Mutating a nanobody against a muconolactone Delta-isomerase family protein

The binder covers a surface made of helices, strands and a loop, where methionines and other hydrophobic side chains lie among charged ones. The target is a muconolactone Delta-isomerase family protein from Aurantimicrobium, possibly a single domain of it, and the binder is a nanobody (VHH). All structures and changes in binding described here are computed, not measured.

Target: MSEFMVISTFKPGTDMSDVMKVVEEEKLKVKELQAAGRMGQIFLAVPQGKVFINLDAEDAVAAEAAVKELPMSAWWDLEVFTLSGKA

Starting nanobody: QVQLQESGGGLVQAGGSLRLSCAASGRTIDILIRGWYRQAPGKERELVATINLLGGRKYADSVRGRFTIARDNAKNTVYLQMNSLNPEDTAVYYCNATTLDLQEMEPYSYWGQGTQVTVSS

Numbering runs sequentially along each chain and follows no antibody scheme. Each variant is made from, and compared with, the best design so far, called the incumbent.

1. Q: P107L, in CDR3, would impair recognition of the target. True? A: Not true; predicted recognition stays steady, so the incumbent remains. Pro107 rests against target Met20, and leucine also reaches Val23. Meanwhile binder Leu32 loses target Met20 and binder Leu53 loses target Met16, which may cancel the gain.

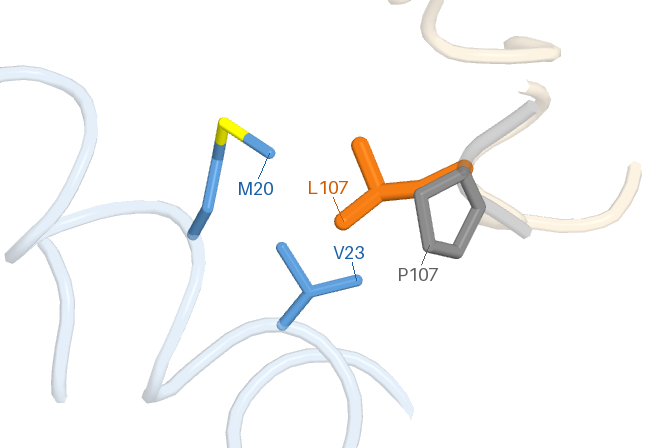
P107L beside target Met20 and Val23, with the old side chain gray, the new one orange and target residues blue. In every panel, a dashed line is a polar contact in that particular model; a bond that most other predictions lack is treated as absent in the text.

2. Q: What is the expected effect of L32F, in CDR1? A: It is expected to diminish binding. Leu32 nestles against target Met20 and Val46, whereas the phenylalanine variant cannot be placed reliably. The ring may be too bulky for that space.

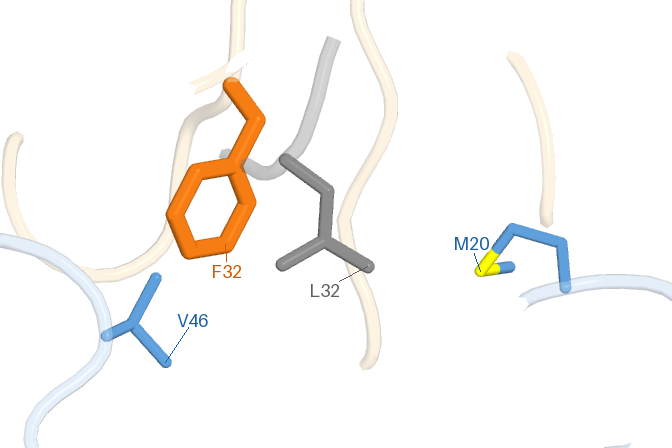
L32F laid onto the earlier design's pose, near target Met20 and Val46.

3. Q: Does L54R, in CDR2, undermine what the incumbent does well? A: Yes, the prediction is weaker binding. Leu54 lies against target Phe10, and with arginine the binding position becomes uncertain. A long, charged side chain probably suits this hydrophobic spot poorly.

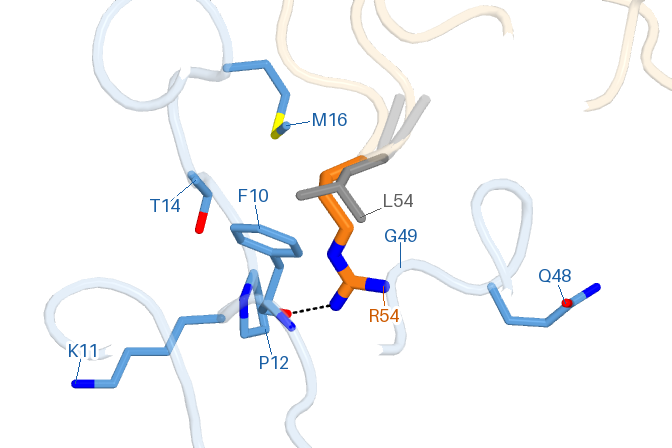
L54R among target residues including Phe10, Thr14 and Met16.

4. Q: Might T98F, in CDR3, be expected to bind more poorly? A: Yes, poorer binding is expected. Thr98 only grazes target Met20, and phenylalanine yields no dependable model of the complex. There may be less room here than the light contact suggests.

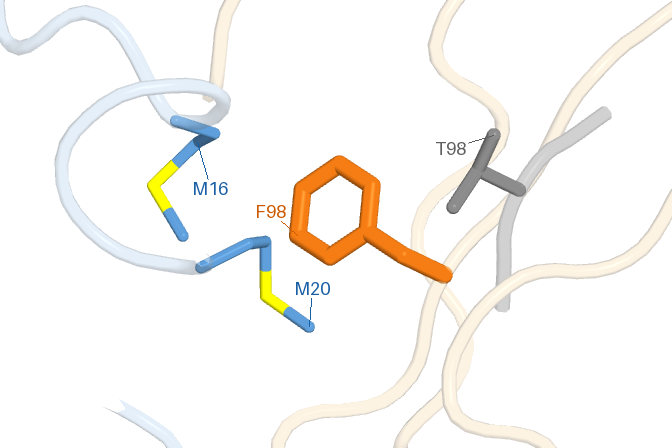
T98F near target Met16 and Met20.

5. Q: Would the nanobody bind better or worse after L53N, in CDR2? A: Better, by prediction, and this variant becomes the incumbent. Leu53 leans on target Met16, while asparagine hydrogen-bonds to the backbone of target Val46. That bond appears to outweigh the lost leucine contact and the parting of binder Leu32 from Val46.

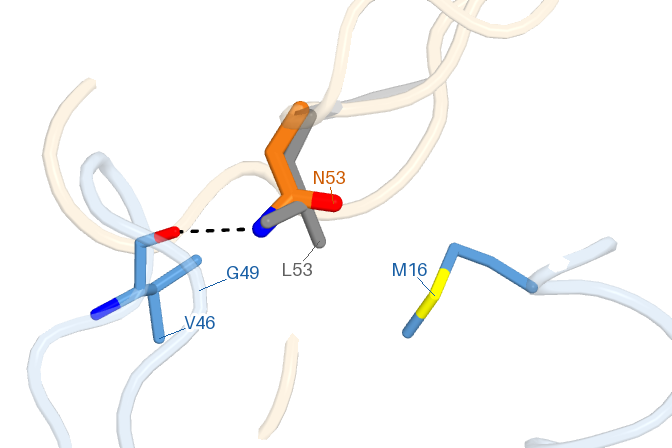
L53N with target Met16, Val46 and Gly49.

6. Q: E104A, in CDR3, would impair recognition. True? A: Not true; modelled recognition holds level, and the mutation is set aside. Glutamate and alanine both merely brush target Lys27, so the negative charge seems to contribute little.

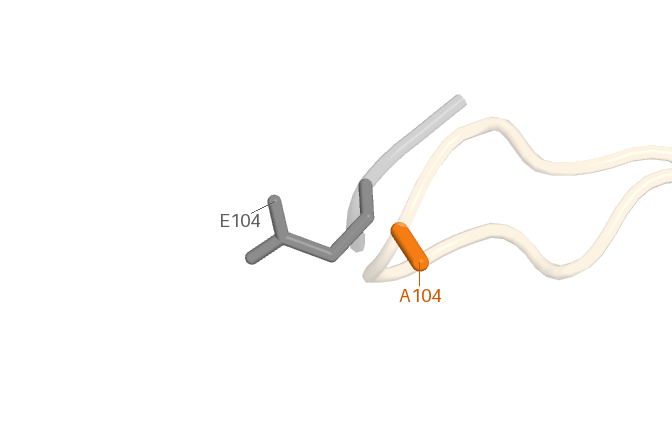
E104A, with no target residue close enough to be drawn.

7. Q: How is N53F expected to affect binding? A: Little change is expected, so Asn53 stays. Phenylalanine gives up the backbone hydrogen bond but fits against target Phe10, Met16, Val46 and Gly49, and binder Leu32 regains Val46. Broad hydrophobic contact can apparently substitute for the polar bond.

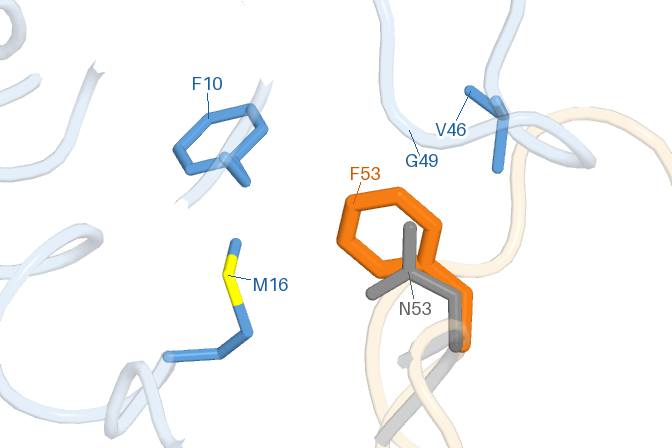
N53F among target Phe10, Met16, Val46 and Gly49.

8. Q: Does I29E, in CDR1, erode the incumbent's hold? A: No, it keeps pace in the prediction, without displacing the incumbent. Ile29 sits against target Pro47, while glutamate only skims Val46 and Pro47. Binder Leu32 regains target Val46 and binder Leu54 loses target Phe10. Close contact with Pro47 seems dispensable.

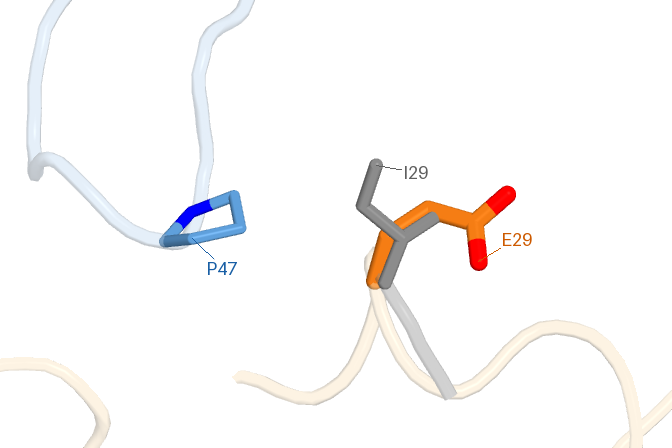
I29E beside target Pro47.

9. Q: Might P107L, now alongside Asn53, be expected to bind more poorly? A: No; it is predicted to bind better and is carried forward. Leucine again adds target Val23 to proline's contact with Met20. This time the neighbouring contacts survive, and binder Ile33 also gains Met20. A mutation's value evidently can depend on the rest of the binder.

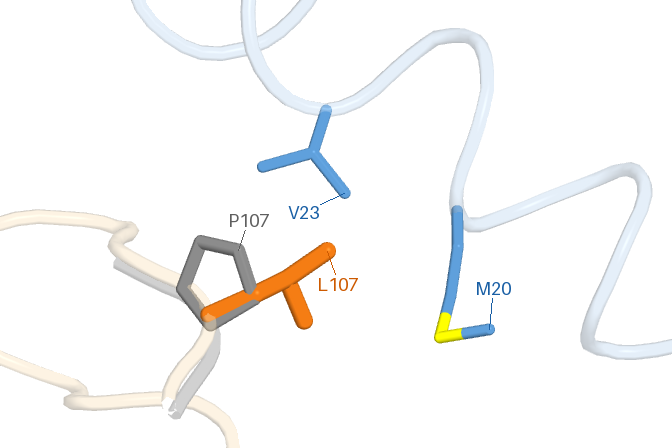
P107L in the Asn53 design, beside target Met20 and Val23.

10. Q: Would binding be better or worse after N53D? A: Far worse, according to the prediction. Asn53 hydrogen-bonds to the backbone of target Val46, but the aspartate variant finds no trustworthy placement. Aspartate lacks the amide's hydrogen-bond donor, yet so does the tolerated phenylalanine. The likelier problem is a negative charge in hydrophobic surroundings.

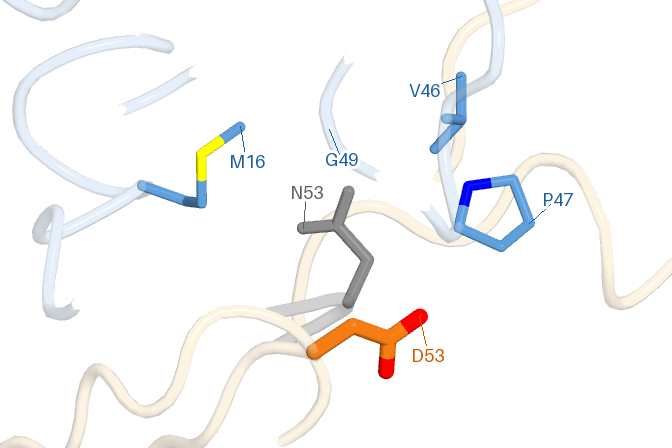
N53D near target Met16, Val46, Pro47 and Gly49.

11. Q: N52D, in CDR2, would impair recognition. True? A: Not true; recognition is predicted to improve, making this the incumbent. Residue 52 keeps touching target Met16, while its hydrogen bond moves from the backbone of Thr14 to that of Met16. Binder Ile33, Leu54 and Thr98 gain contact with target Ser17, Met16 and Met20, respectively. The snugger fit may outweigh the like charge of nearby target Asp15.

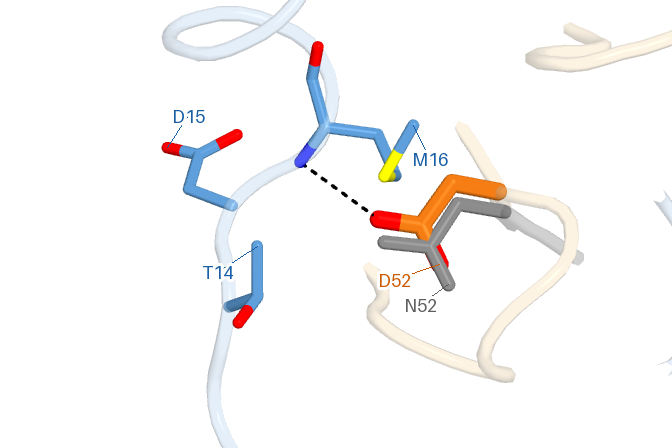
N52D beside target Thr14, Asp15 and Met16.

12. Q: What effect should M105Y, in CDR3, have? A: No real effect on binding is expected, and Met105 is kept. Methionine lies along target Glu26 and Lys27. Tyrosine does too and extends to Val30, but the extra contact brings no evident benefit.

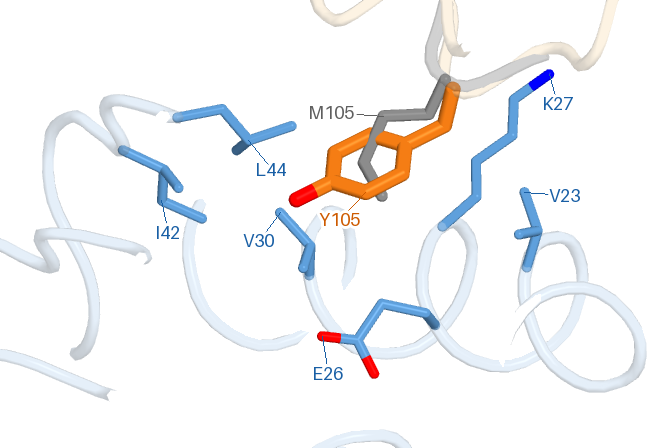
M105Y among target residues including Glu26, Lys27 and Val30.

13. Q: Does L107Y undercut the incumbent? A: Yes, computed binding weakens. Tyrosine meets target Met20 and Val23 just as leucine does, so the contacts do not explain the decline. A rigid ring may fit less comfortably.

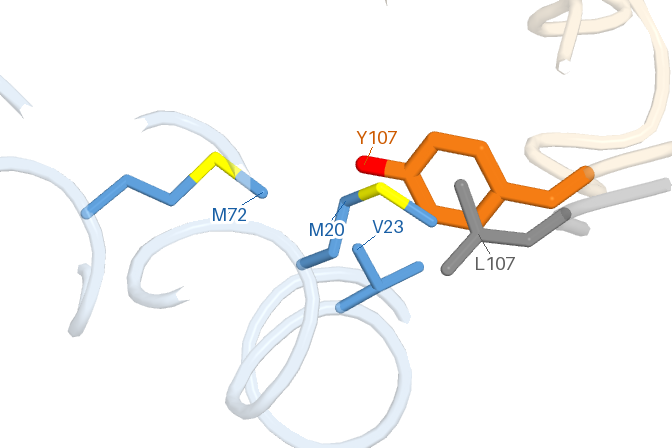
L107Y with target Met20, Val23 and Met72.

14. Q: Is poorer binding to be expected from L102A, in CDR3? A: No; the model favors it, and it becomes the incumbent. Both leucine and alanine touch target Leu44, which leaves the gain unexplained. Perhaps the smaller side chain lets the loop settle more easily.

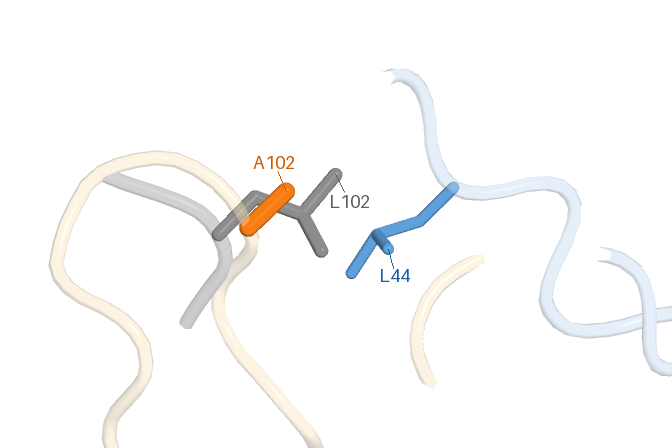
L102A beside target Leu44.

15. Q: Better or worse binding after L107F? A: Worse, the model suggests. Phenylalanine keeps leucine's contacts with target Met20 and Val23, but binder Ile33 loses target Met16, Ser17 and Met20. Since tyrosine also fares worse, aromatic bulk is a more plausible cause than tyrosine's hydroxyl.

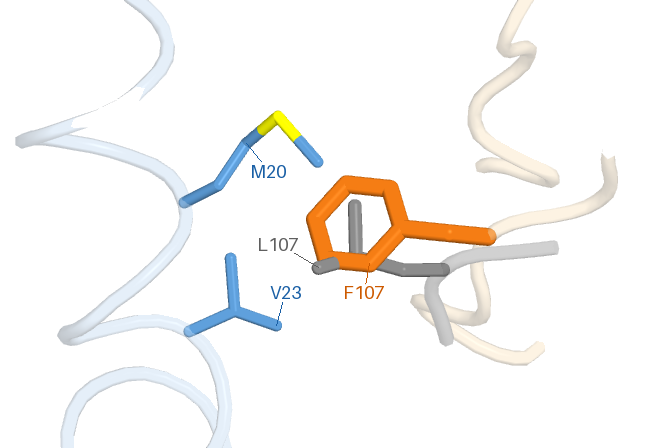
L107F beside target Met20 and Val23.

16. Q: L32V would impair recognition. True? A: Not true; predicted recognition is much the same, and Leu32 stays. Valine retains target Met20 and adds Met16. Binder Asp52 recovers its bond to the Met16 backbone, absent in the incumbent, and binder Leu100 gains target Val23. Binder Ile33 and Thr98 lose Met20, however, so the changes seem to balance.

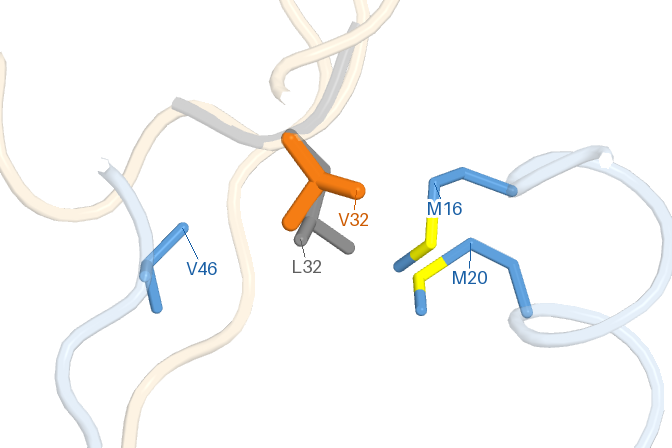
L32V near target Met16, Met20 and Val46.

17. Q: What is D30T, in CDR1, expected to do? A: It should leave predicted binding about unchanged, so the incumbent stands. Aspartate and threonine each make only glancing contact with target Val46, suggesting a peripheral position.

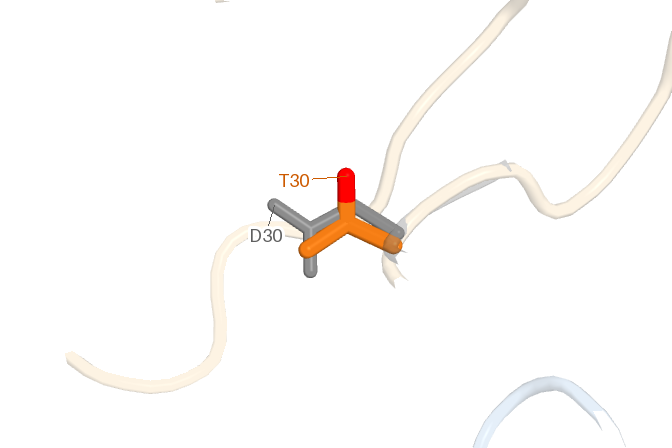
D30T, with no target residue near enough to be drawn.

The best design overall carries N52D, L53N, L102A and P107L. It is predicted to bind far better than the starting nanobody, and its interface is modelled with confidence.

Final nanobody: QVQLQESGGGLVQAGGSLRLSCAASGRTIDILIRGWYRQAPGKERELVATIDNLGGRKYADSVRGRFTIARDNAKNTVYLQMNSLNPEDTAVYYCNATTLDAQEMELYSYWGQGTQVTVSS

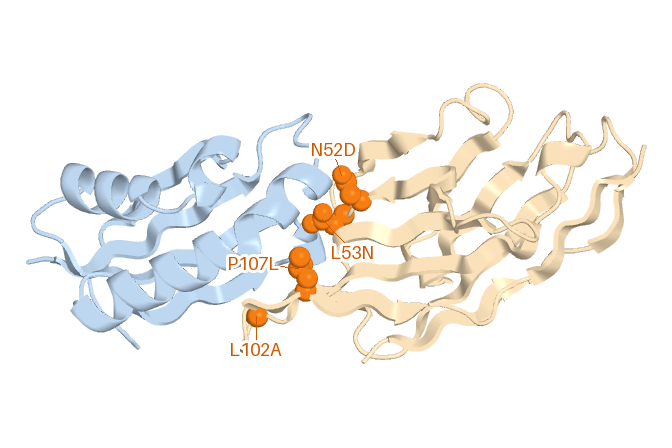
The whole final complex, with the target pale blue, the binder pale orange and side chains that differ from the start as orange spheres.

What does this target want? The predictions favor compact side chains over its hydrophobic patch of Phe10, Met16, Met20 and Val23, supplied by binder Leu32, Ile33, Leu54, Thr98 and Leu107. Valine also serves at 32, and alanine is preferred to leucine at 102, against target Leu44. Position 53 suits a neutral residue, either asparagine bonding to the target's Val46 backbone or phenylalanine filling the space, while neighbouring 52 favors aspartate over asparagine.

Binder Lys58 and Glu106 form modelled salt bridges with target Asp15 and Lys27, though no variant tests their worth. Binder positions 29, 30, 104 and 105 tolerate the changes tried. The predictions argue against phenylalanine at 32 or 98, aromatic rings at 107, arginine at 54 and, most strongly, aspartate at 53.